Edits to a nanobody against a DUF1579 domain-containing protein

The target was a DUF1579 domain-containing protein from Gammaproteobacteria: MPNIEPEPADIAGFWVGEIDDSSWCMQLAEDASVRYLSVIPKVNEFGVAVAGEYMNIVANGSYTLEPGGRLTLELTAMGVTNRMPLLLAQVSADKMVYYESQENDRTKFISRRVDSCNGFFEKHQSSGSA

The starting nanobody, numbered sequentially rather than by an antibody scheme, was: QVQLVESGGGLVQPGGSLRLSCVASGFTSSFSIMNWFRQAPGKEREFVAGVFWDLGITYYADSVKGRFTVSRDDAKNTVYLQMNSLKPEDTGVYYCKRIKIYGGRNLWGQGTQVTVSS

Computed backbone of the complex, before any changes:
């Protein structure tokens, strides 16, 4: 379990990660604002999965950072607001390691620092066309 | 444990009905897309129906539209597939899948067998 005490400046930046067939790029700012981009497999307007196609999700919101590495994102996408409580295990210059603290699952998520989220959707849509 | 468990499959005659259940445990289903897939022997897994949990928006493959209905029960953390007017081509293993809208691990159930034969 994490024993870190990160500050907003430690987590500020652009963080990209993936697991299974979904990927994300999250922008965390020192002023606690968040922009979160996610790519998941597309389901068309008739509910049919479109092979090799992906759906882009854009969420915006804010975070709260509490002692013990407790990072809660509050995000709004598609008119719905959600809270994502995360537990940070490691934050370094190039890597963020965390767990979702709301779930009984101990899945470890790893995100890597990048220079920006620009082009994220294009990159992953291009990948998904195969 | 985070898991999805399907139930309600069985053997039914053409024209019959079945109701499948997918119980989610170890997580809440908010901010998820909950889908049903099916797989017949020798074929790829195909989408059947699904729901965007929070908005209640449902989706259906053309082959089941009008015959199948997806619903969910927030209190039981369960998604249902009501299958009516079943045909032999509906035969297969039915799987429930969770897709989180904020990047995260996909989750598949183990499946439940549906067999439609005379």
């Amino acid at each position: 379990m994490p024993n870190i005490e990160p500050e907003p400046a430690d987590i500020a930046g652009f963080w990209v990660g993936e697991i299974d067939d979904s990927s994300w790029c999250m922008q965390l700012a020192e002023d606690a604002s968040v922009r979160y981009l996610s790519v998941i497999p597309k389901v068309n307007e008739f509910g049919v999965a479109v092979a090799g196609e992906y759906m882009n999700i854009v969420a915006n919101g804010s975070y709260t950072l509490e002692p013990g590495g407790r990072l809660t994102l509050e995000l709004t996408a598609m008119g719905v607001t959600n809270r994502m409580p995360l537990l940070l295990a490691q934050v370094s210059a190039d890597k963020m390691v965390y767990y979702e603290s709301q779930e009984n699952d101990r899945t470890k998520f790893i995100s890597r620092r990048v220079d920006s989220c620009n082009g994220f959707f294009e990159k992953h849509q291009s990948s998904g066309s195969a | 444990q985070v898991q999805l468990v399907e139930s309600g499959g069985g053997l039914v005659q053409p024209g019959g009905s079945l109701r499948l259940s997918c119980v989610a445990s170890g997580f809440t289903s908010s901010f998820s897309i909950m889908n049903w897939f099916r797989q017949a022997p020798g074929k790829e897994r195909e989408f059947v129906a699904g729901v965007f949990w929070d908005l209640g928006i449902t989706y259906y493959a053309d082959s089941v539209k009008g015959r199948f209905t997806v619903s969910r029960d927030d209190a039981k953390n369960t998604v249902y597939l009501q299958m009516n007017s079943l045909k032999p081509e509906d035969t297969g293993v039915y799987y429930c899948k969770r897709i989180k809208i904020y990047g995260g691990r996909n989750l598949w159930g183990q499946g439940t067998q549906v067999t439609v034969s005379s």

All structures and outcomes here came from computation, and none was measured.

The first design changed the binder's glycine 103 to aspartate, which produced weaker predicted binding. In CDR3, Gly103 had only brushed the target's Ser22, Trp24, Tyr36 and Ser38. The variant could not be placed reliably, but a carboxylate may have suited this partly aromatic site poorly. The starting nanobody remained the template, the best design so far and the basis for further edits.

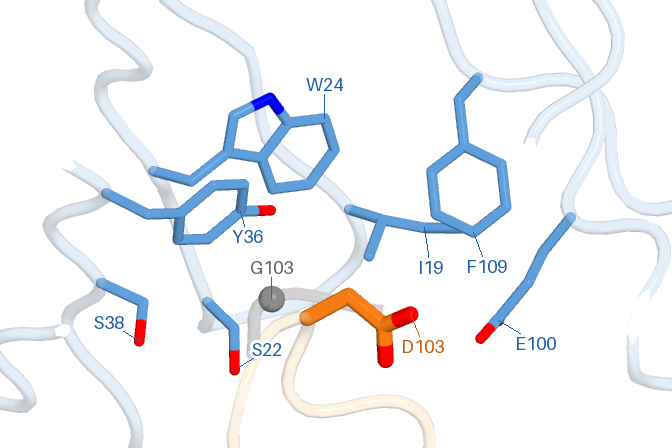
Glycine 103 to aspartate, with the old residue gray, the new one orange and target residues, including Trp24, Tyr36 and Glu100, blue. Throughout, dashed lines are the polar contacts of just the one model drawn; the discussion ignores those that don't recur across predictions.

With lysine 100 changed to arginine, predicted binding held. This CDR3 lysine had formed salt bridges with the target's Glu100 and Glu103. Arginine kept only the one to Glu100, while the binder's Phe31 gained packing against target Arg83 and Met84, perhaps in compensation. The template kept lysine.

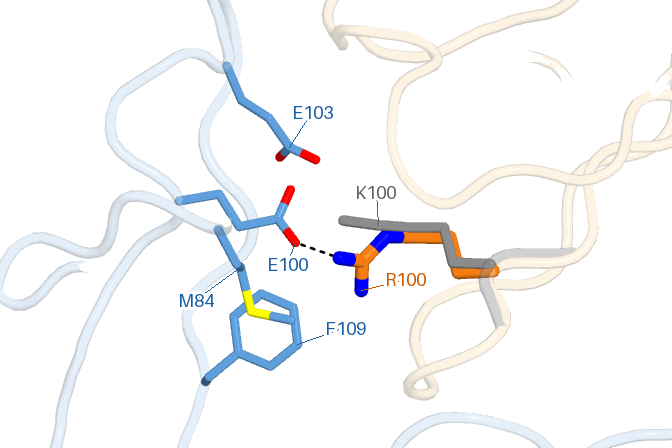
Lysine 100 to arginine, with target Glu100 and Glu103.

Changing isoleucine 33 to threonine and tyrosine 102 to glycine likely made the nanobody a far looser binder. Ile33 in CDR1 had made no consistent contact, whereas Tyr102 in CDR3 had rested against the target's Tyr36, Ala59, Leu75, Ala77 and Met84. No dependable pose emerged. Removing the ring from that hydrophobic patch was the probable cause, although neither edit was tested alone.

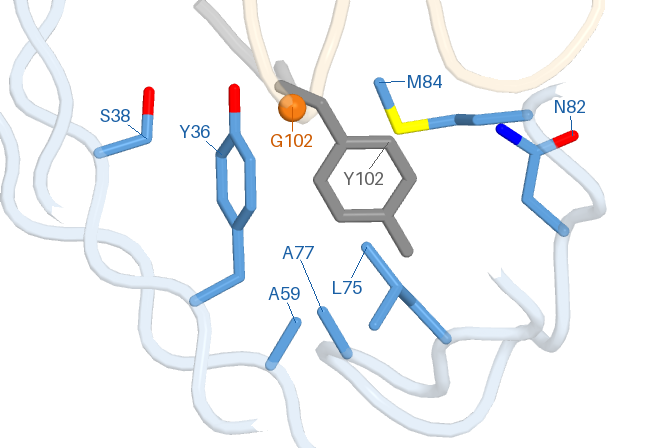
Tyrosine 102 to glycine, laid onto the earlier pose, with target Tyr36, Leu75 and Met84.

Glycine 103 to arginine produced essentially unaltered binding in the prediction. Where glycine had hardly made contact, arginine lay against the target's Trp24, Tyr98 and Phe109, hydrogen bonded to Tyr36 and paired with Glu100. The binder's Arg98, however, lost its salt bridge to target Glu103, which may have cancelled the gain. The edit was not kept.

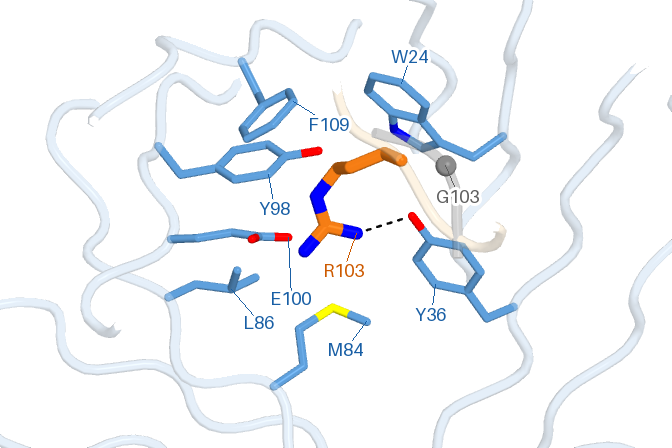
Glycine 103 to arginine, with target Trp24, Tyr36, Tyr98, Glu100 and Phe109.

Modelled binding with tyrosine 102 changed to phenylalanine stayed about level. The ring covered the same hydrophobic patch and also reached the target's Ser38 and Ile57, suggesting that the hydroxyl was dispensable. The template retained tyrosine.

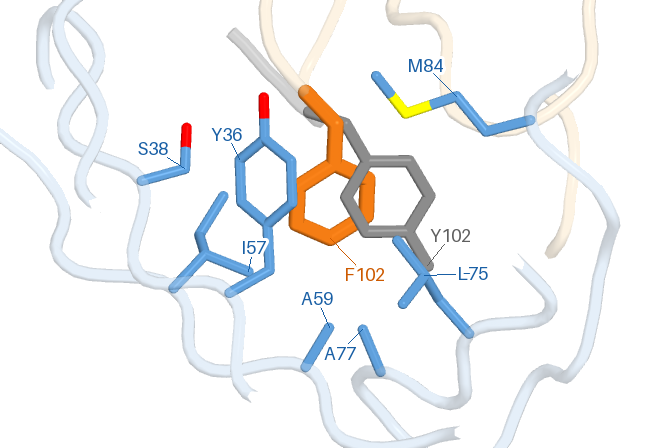
Tyrosine 102 to phenylalanine, with target Tyr36, Ile57, Leu75 and Met84.

Asparagine 106 to threonine was predicted to make the nanobody a tighter binder. At this CDR3 position, threonine kept the backbone hydrogen bond to target Asp20 but gave up asparagine's bond to Asp21. Elsewhere, the binder's Ile33 gained contact with target Val43. These contacts did not clearly explain the improvement, though a beta-branched residue may have steadied the backbone. This design became the template.

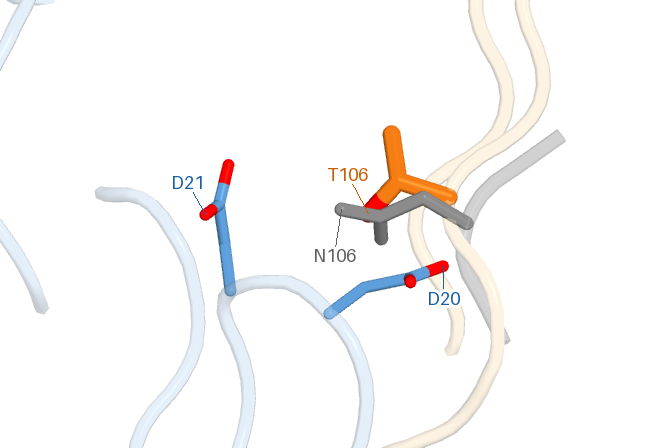
Asparagine 106 to threonine, with target Asp20 and Asp21.

Glycine 26 to arginine produced no clear change in computed binding. Gly26 in CDR1 had shared a main-chain hydrogen bond with target Asn104, while arginine only grazed Glu103 and Asn104. That bond therefore seemed to matter little. The template stayed as it was.

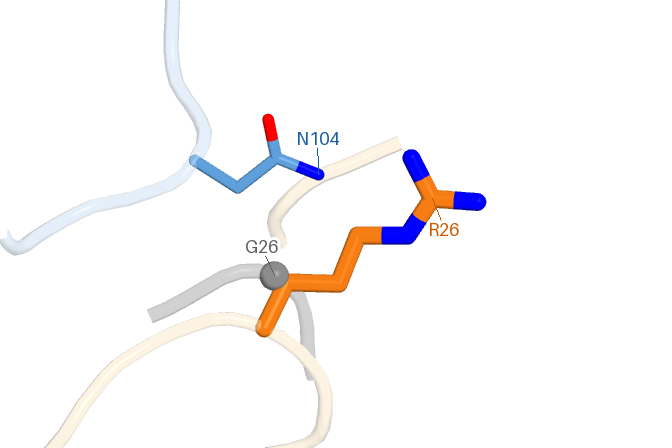
Glycine 26 to arginine, with target Asn104.

With phenylalanine 31 changed to methionine, predicted binding improved. The CDR1 phenylalanine had leaned on the target's Val80 and Asn82, and methionine touched Asn82 alone. A flexible chain may have fitted more easily than a rigid ring, but the contacts gave no evident reason. The edit was carried forward.

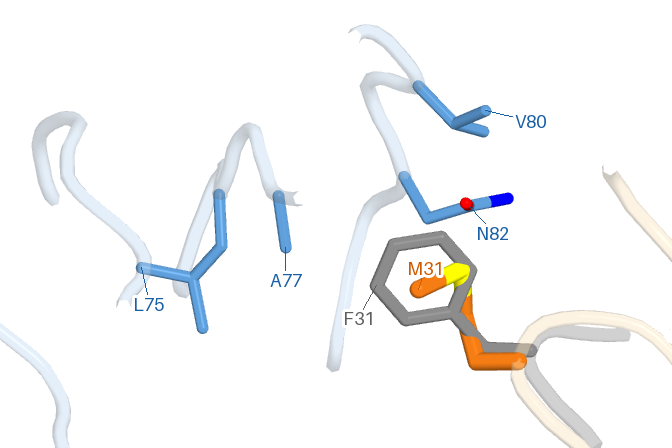
Phenylalanine 31 to methionine, with target Val80 and Asn82.

Changing leucine 55 to asparagine and threonine 106 back to asparagine gave a binder expected to be looser than the template. Leu55 in CDR2 had packed against target Val80, whereas the polar asparagine only skimmed Met78 and Val80. Position 106 kept its backbone bond to target Asp20. Lost hydrophobic contact and the reversal of an earlier gain could both have contributed, and neither edit was kept.

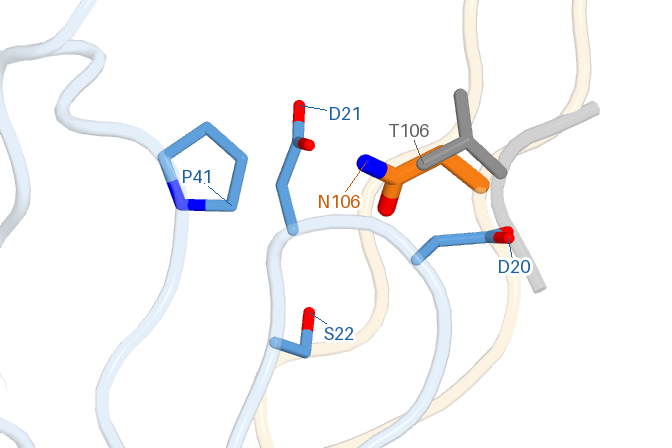
Threonine 106 to asparagine, with target Asp20, Asp21 and Ser22.

Arginine 105 to tyrosine produced much weaker predicted binding. In the template, this CDR3 arginine formed a salt bridge with the target's Asp105. Tyrosine instead lay against target Ile19, Thr107 and Phe109, and the binder's Tyr102 lost a backbone hydrogen bond to target Tyr36. Aromatic packing apparently could not make up for the lost charge pair and the disturbed loop.

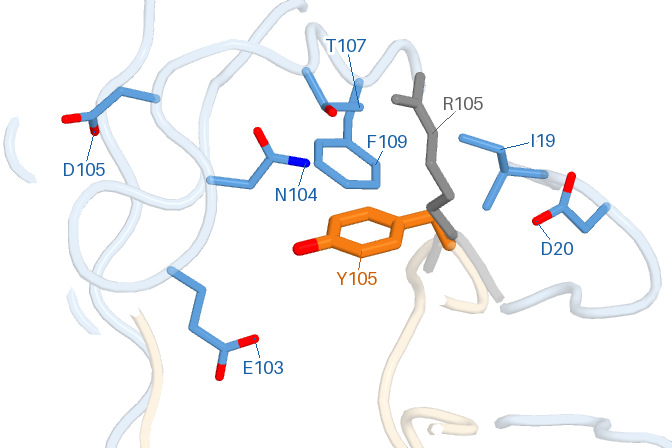
Arginine 105 to tyrosine, with target Ile19, Asp105, Thr107 and Phe109.

With serine 30 changed to arginine and serine 32 to threonine, both in CDR1, modelled binding improved. Ser30 had scarcely reached target Asn82, and the longer arginine hydrogen bonded to it. Position 32 made no lasting contact before or after. The new bond was a plausible explanation, but threonine might also have helped shape the loop. Both edits entered the template.

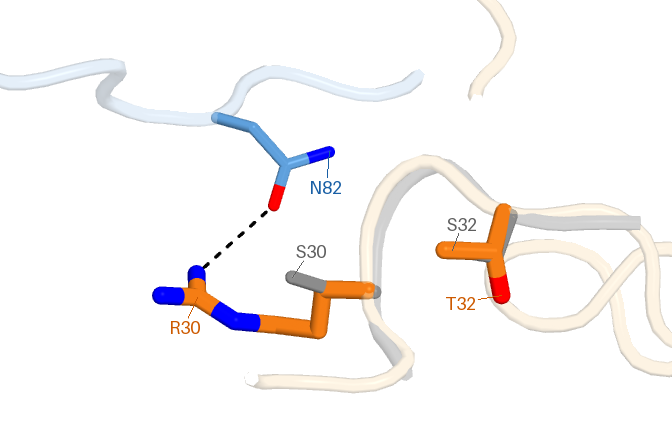
Serine 30 to arginine and serine 32 to threonine, with target Asn82.

Changing aspartate 54 to serine and threonine 106 to serine was predicted to make the binder far looser. Asp54 in CDR2 had contacted target Val80 and hydrogen bonded to Asn82, while the shorter serine barely met Val80. Ser106 preserved the backbone bond to target Asp20 but lacked threonine's branching. Either edit could have been responsible, and both were dropped.

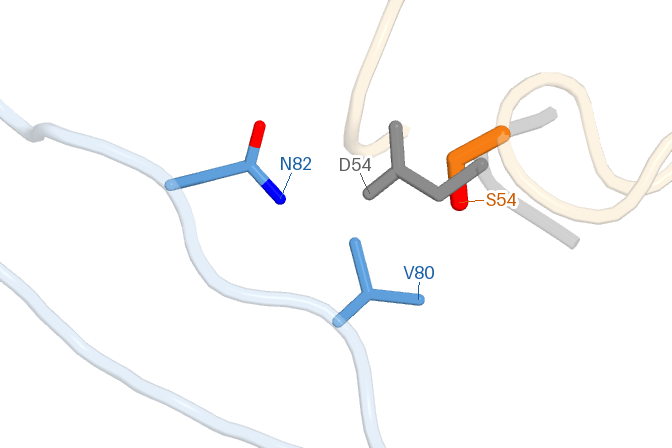
Aspartate 54 to serine, with target Val80 and Asn82.

Arginine 98 to asparagine produced a large fall in computed binding. Arg98 in CDR3 had formed a salt bridge with target Glu103, and the short, neutral asparagine found no stable partner. The binder's Ile101 gained packing against target Ile57 and Met78, which seemed a poor substitute for the charge pair. Arginine stayed.

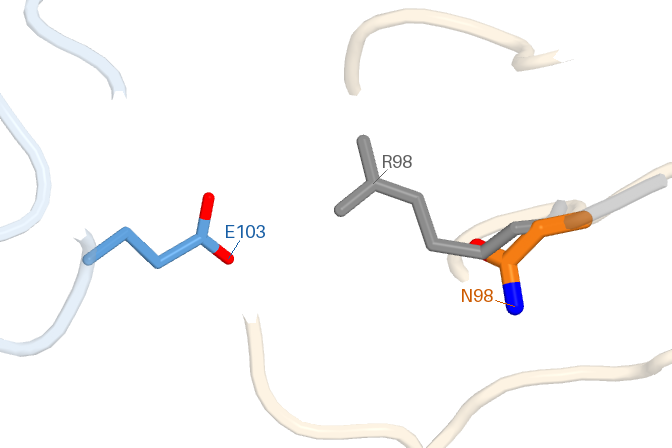
Arginine 98 to asparagine, with target Glu103.

With glycine 26 and arginine 30 both changed to asparagine, predicted binding worsened. Asn26 kept the main-chain bond to target Asn104, Asn30 still hydrogen bonded to target Asn82, and each added packing against its partner. The contacts thus did not account for the decline. The template was unchanged.

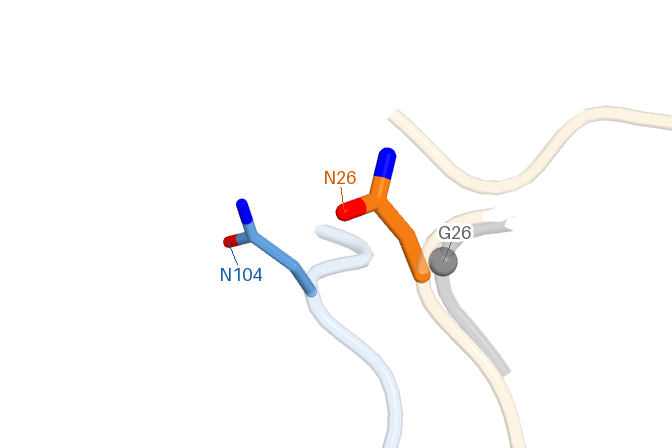
Glycine 26 to asparagine, with target Asn104.

Glycine 103 to arginine, tried again on the current template, made the nanobody a far looser binder in the model. Glycine had sat lightly against the target's Ser22, Trp24, Ser38, Ile40 and Phe109. This time the nanobody adopted a different pose, with arginine only brushing target Asp20 and Thr107. The intervening edits may have left the interface less able to accommodate a bulky side chain it had once tolerated.

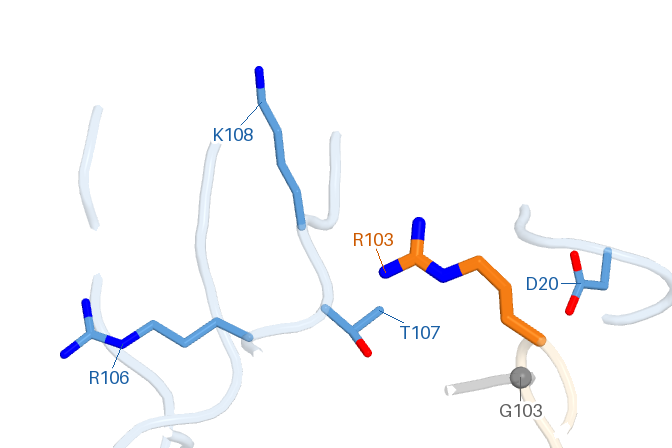
Glycine 103 to arginine, with the old binder laid onto the new pose near target Asp20 and Thr107.

Changing glycine 26 to isoleucine and isoleucine 101 to threonine produced much weaker predicted binding. Gly26 had bonded to target Asn104, while Ile101 in CDR3 had made a backbone hydrogen bond to target Ser38 and packed against Ile40. The variant had no trustworthy pose. Since position 26 had tolerated arginine, the smaller, more polar residue at 101 was the likelier cause, though this was not isolated.

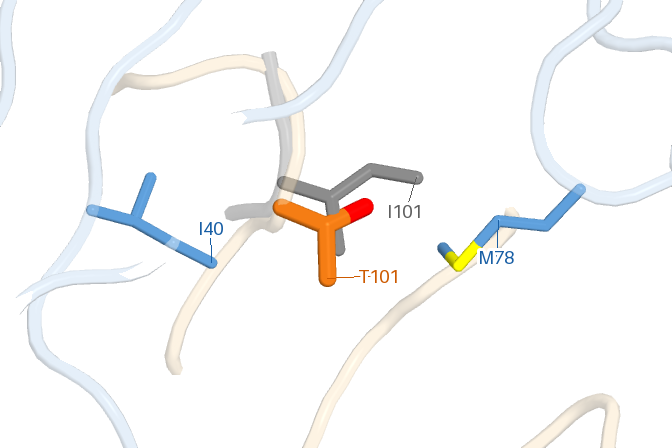
Isoleucine 101 to threonine, with target Ile40 and Met78.

With arginine 98 changed to tyrosine, computed binding worsened sharply. The salt bridge to target Glu103 disappeared, and tyrosine made no steady contact in its place. The binder's Arg30 and Asp54 also lost their hydrogen bonds to target Asn82. Both a small and a large neutral replacement had now fared poorly, which pointed to a need for positive charge here.

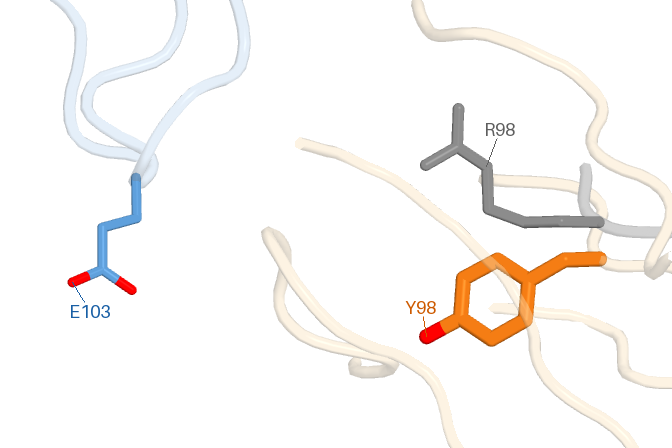
Arginine 98 to tyrosine, with target Glu103.

Changing phenylalanine 27 to glutamate and threonine 106 to valine was expected to make the binder far looser than the template. Phe27 in CDR1 had rested on target Glu103, and glutamate put a negative charge beside that acid. Val106 kept the backbone bond to target Asp20, but the binder's Gly26 and Arg30 lost their hydrogen bonds. Charge repulsion was a reasonable explanation, although valine may have contributed.

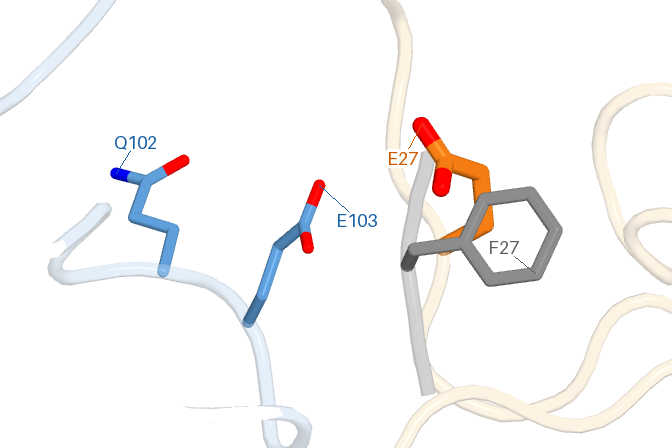
Phenylalanine 27 to glutamate, with target Gln102 and Glu103.

The best design overall combined serine 30 to arginine, phenylalanine 31 to methionine, serine 32 to threonine and asparagine 106 to threonine. It had a confidently modelled interface and was predicted to bind far better than the starting nanobody.

Its sequence was: QVQLVESGGGLVQPGGSLRLSCVASGFTSRMTIMNWFRQAPGKEREFVAGVFWDLGITYYADSVKGRFTVSRDDAKNTVYLQMNSLKPEDTGVYYCKRIKIYGGRTLWGQGTQVTVSS

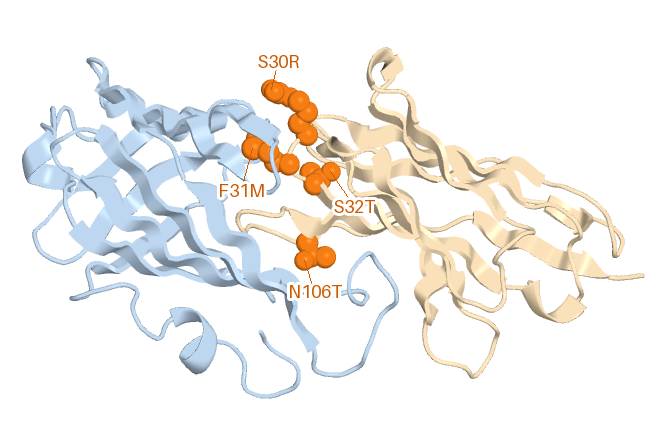
The final complex, with the target pale blue, the binder pale orange and side chains that differ from the start as orange spheres.

The predictions favored an interface carried mainly by CDR3. Its backbone hydrogen bonded to the target's Asp20, Ser22, Tyr36 and Ser38, its Ile99 and Ile101 covered target Ile40, and an aromatic ring at 102, either tyrosine or phenylalanine, occupied the hydrophobic patch around target Leu75 and Met84. They also favored positive side chains facing the target's Glu100, Glu103 and Asp105, with arginine at binder positions 98 and 105 and lysine or arginine at 100. Glycine was the safest residue at 103, and threonine the preferred one at 106.

Around the target's Val80 and Asn82, the predictions favored a binder with Met31, the pairing of Arg30 with Thr32, a hydrogen-bonding Asp54 and a hydrophobic Leu55, although only Met31 was tested alone. They argued against neutral replacements for Arg98 or Arg105 and against aspartate or, in the improved template, arginine at 103. Less certainly, because the evidence came from paired edits, they argued against shrinking the hydrophobic side chains at 101 and 102 or replacing Phe27 with an acid next to the target's Glu103.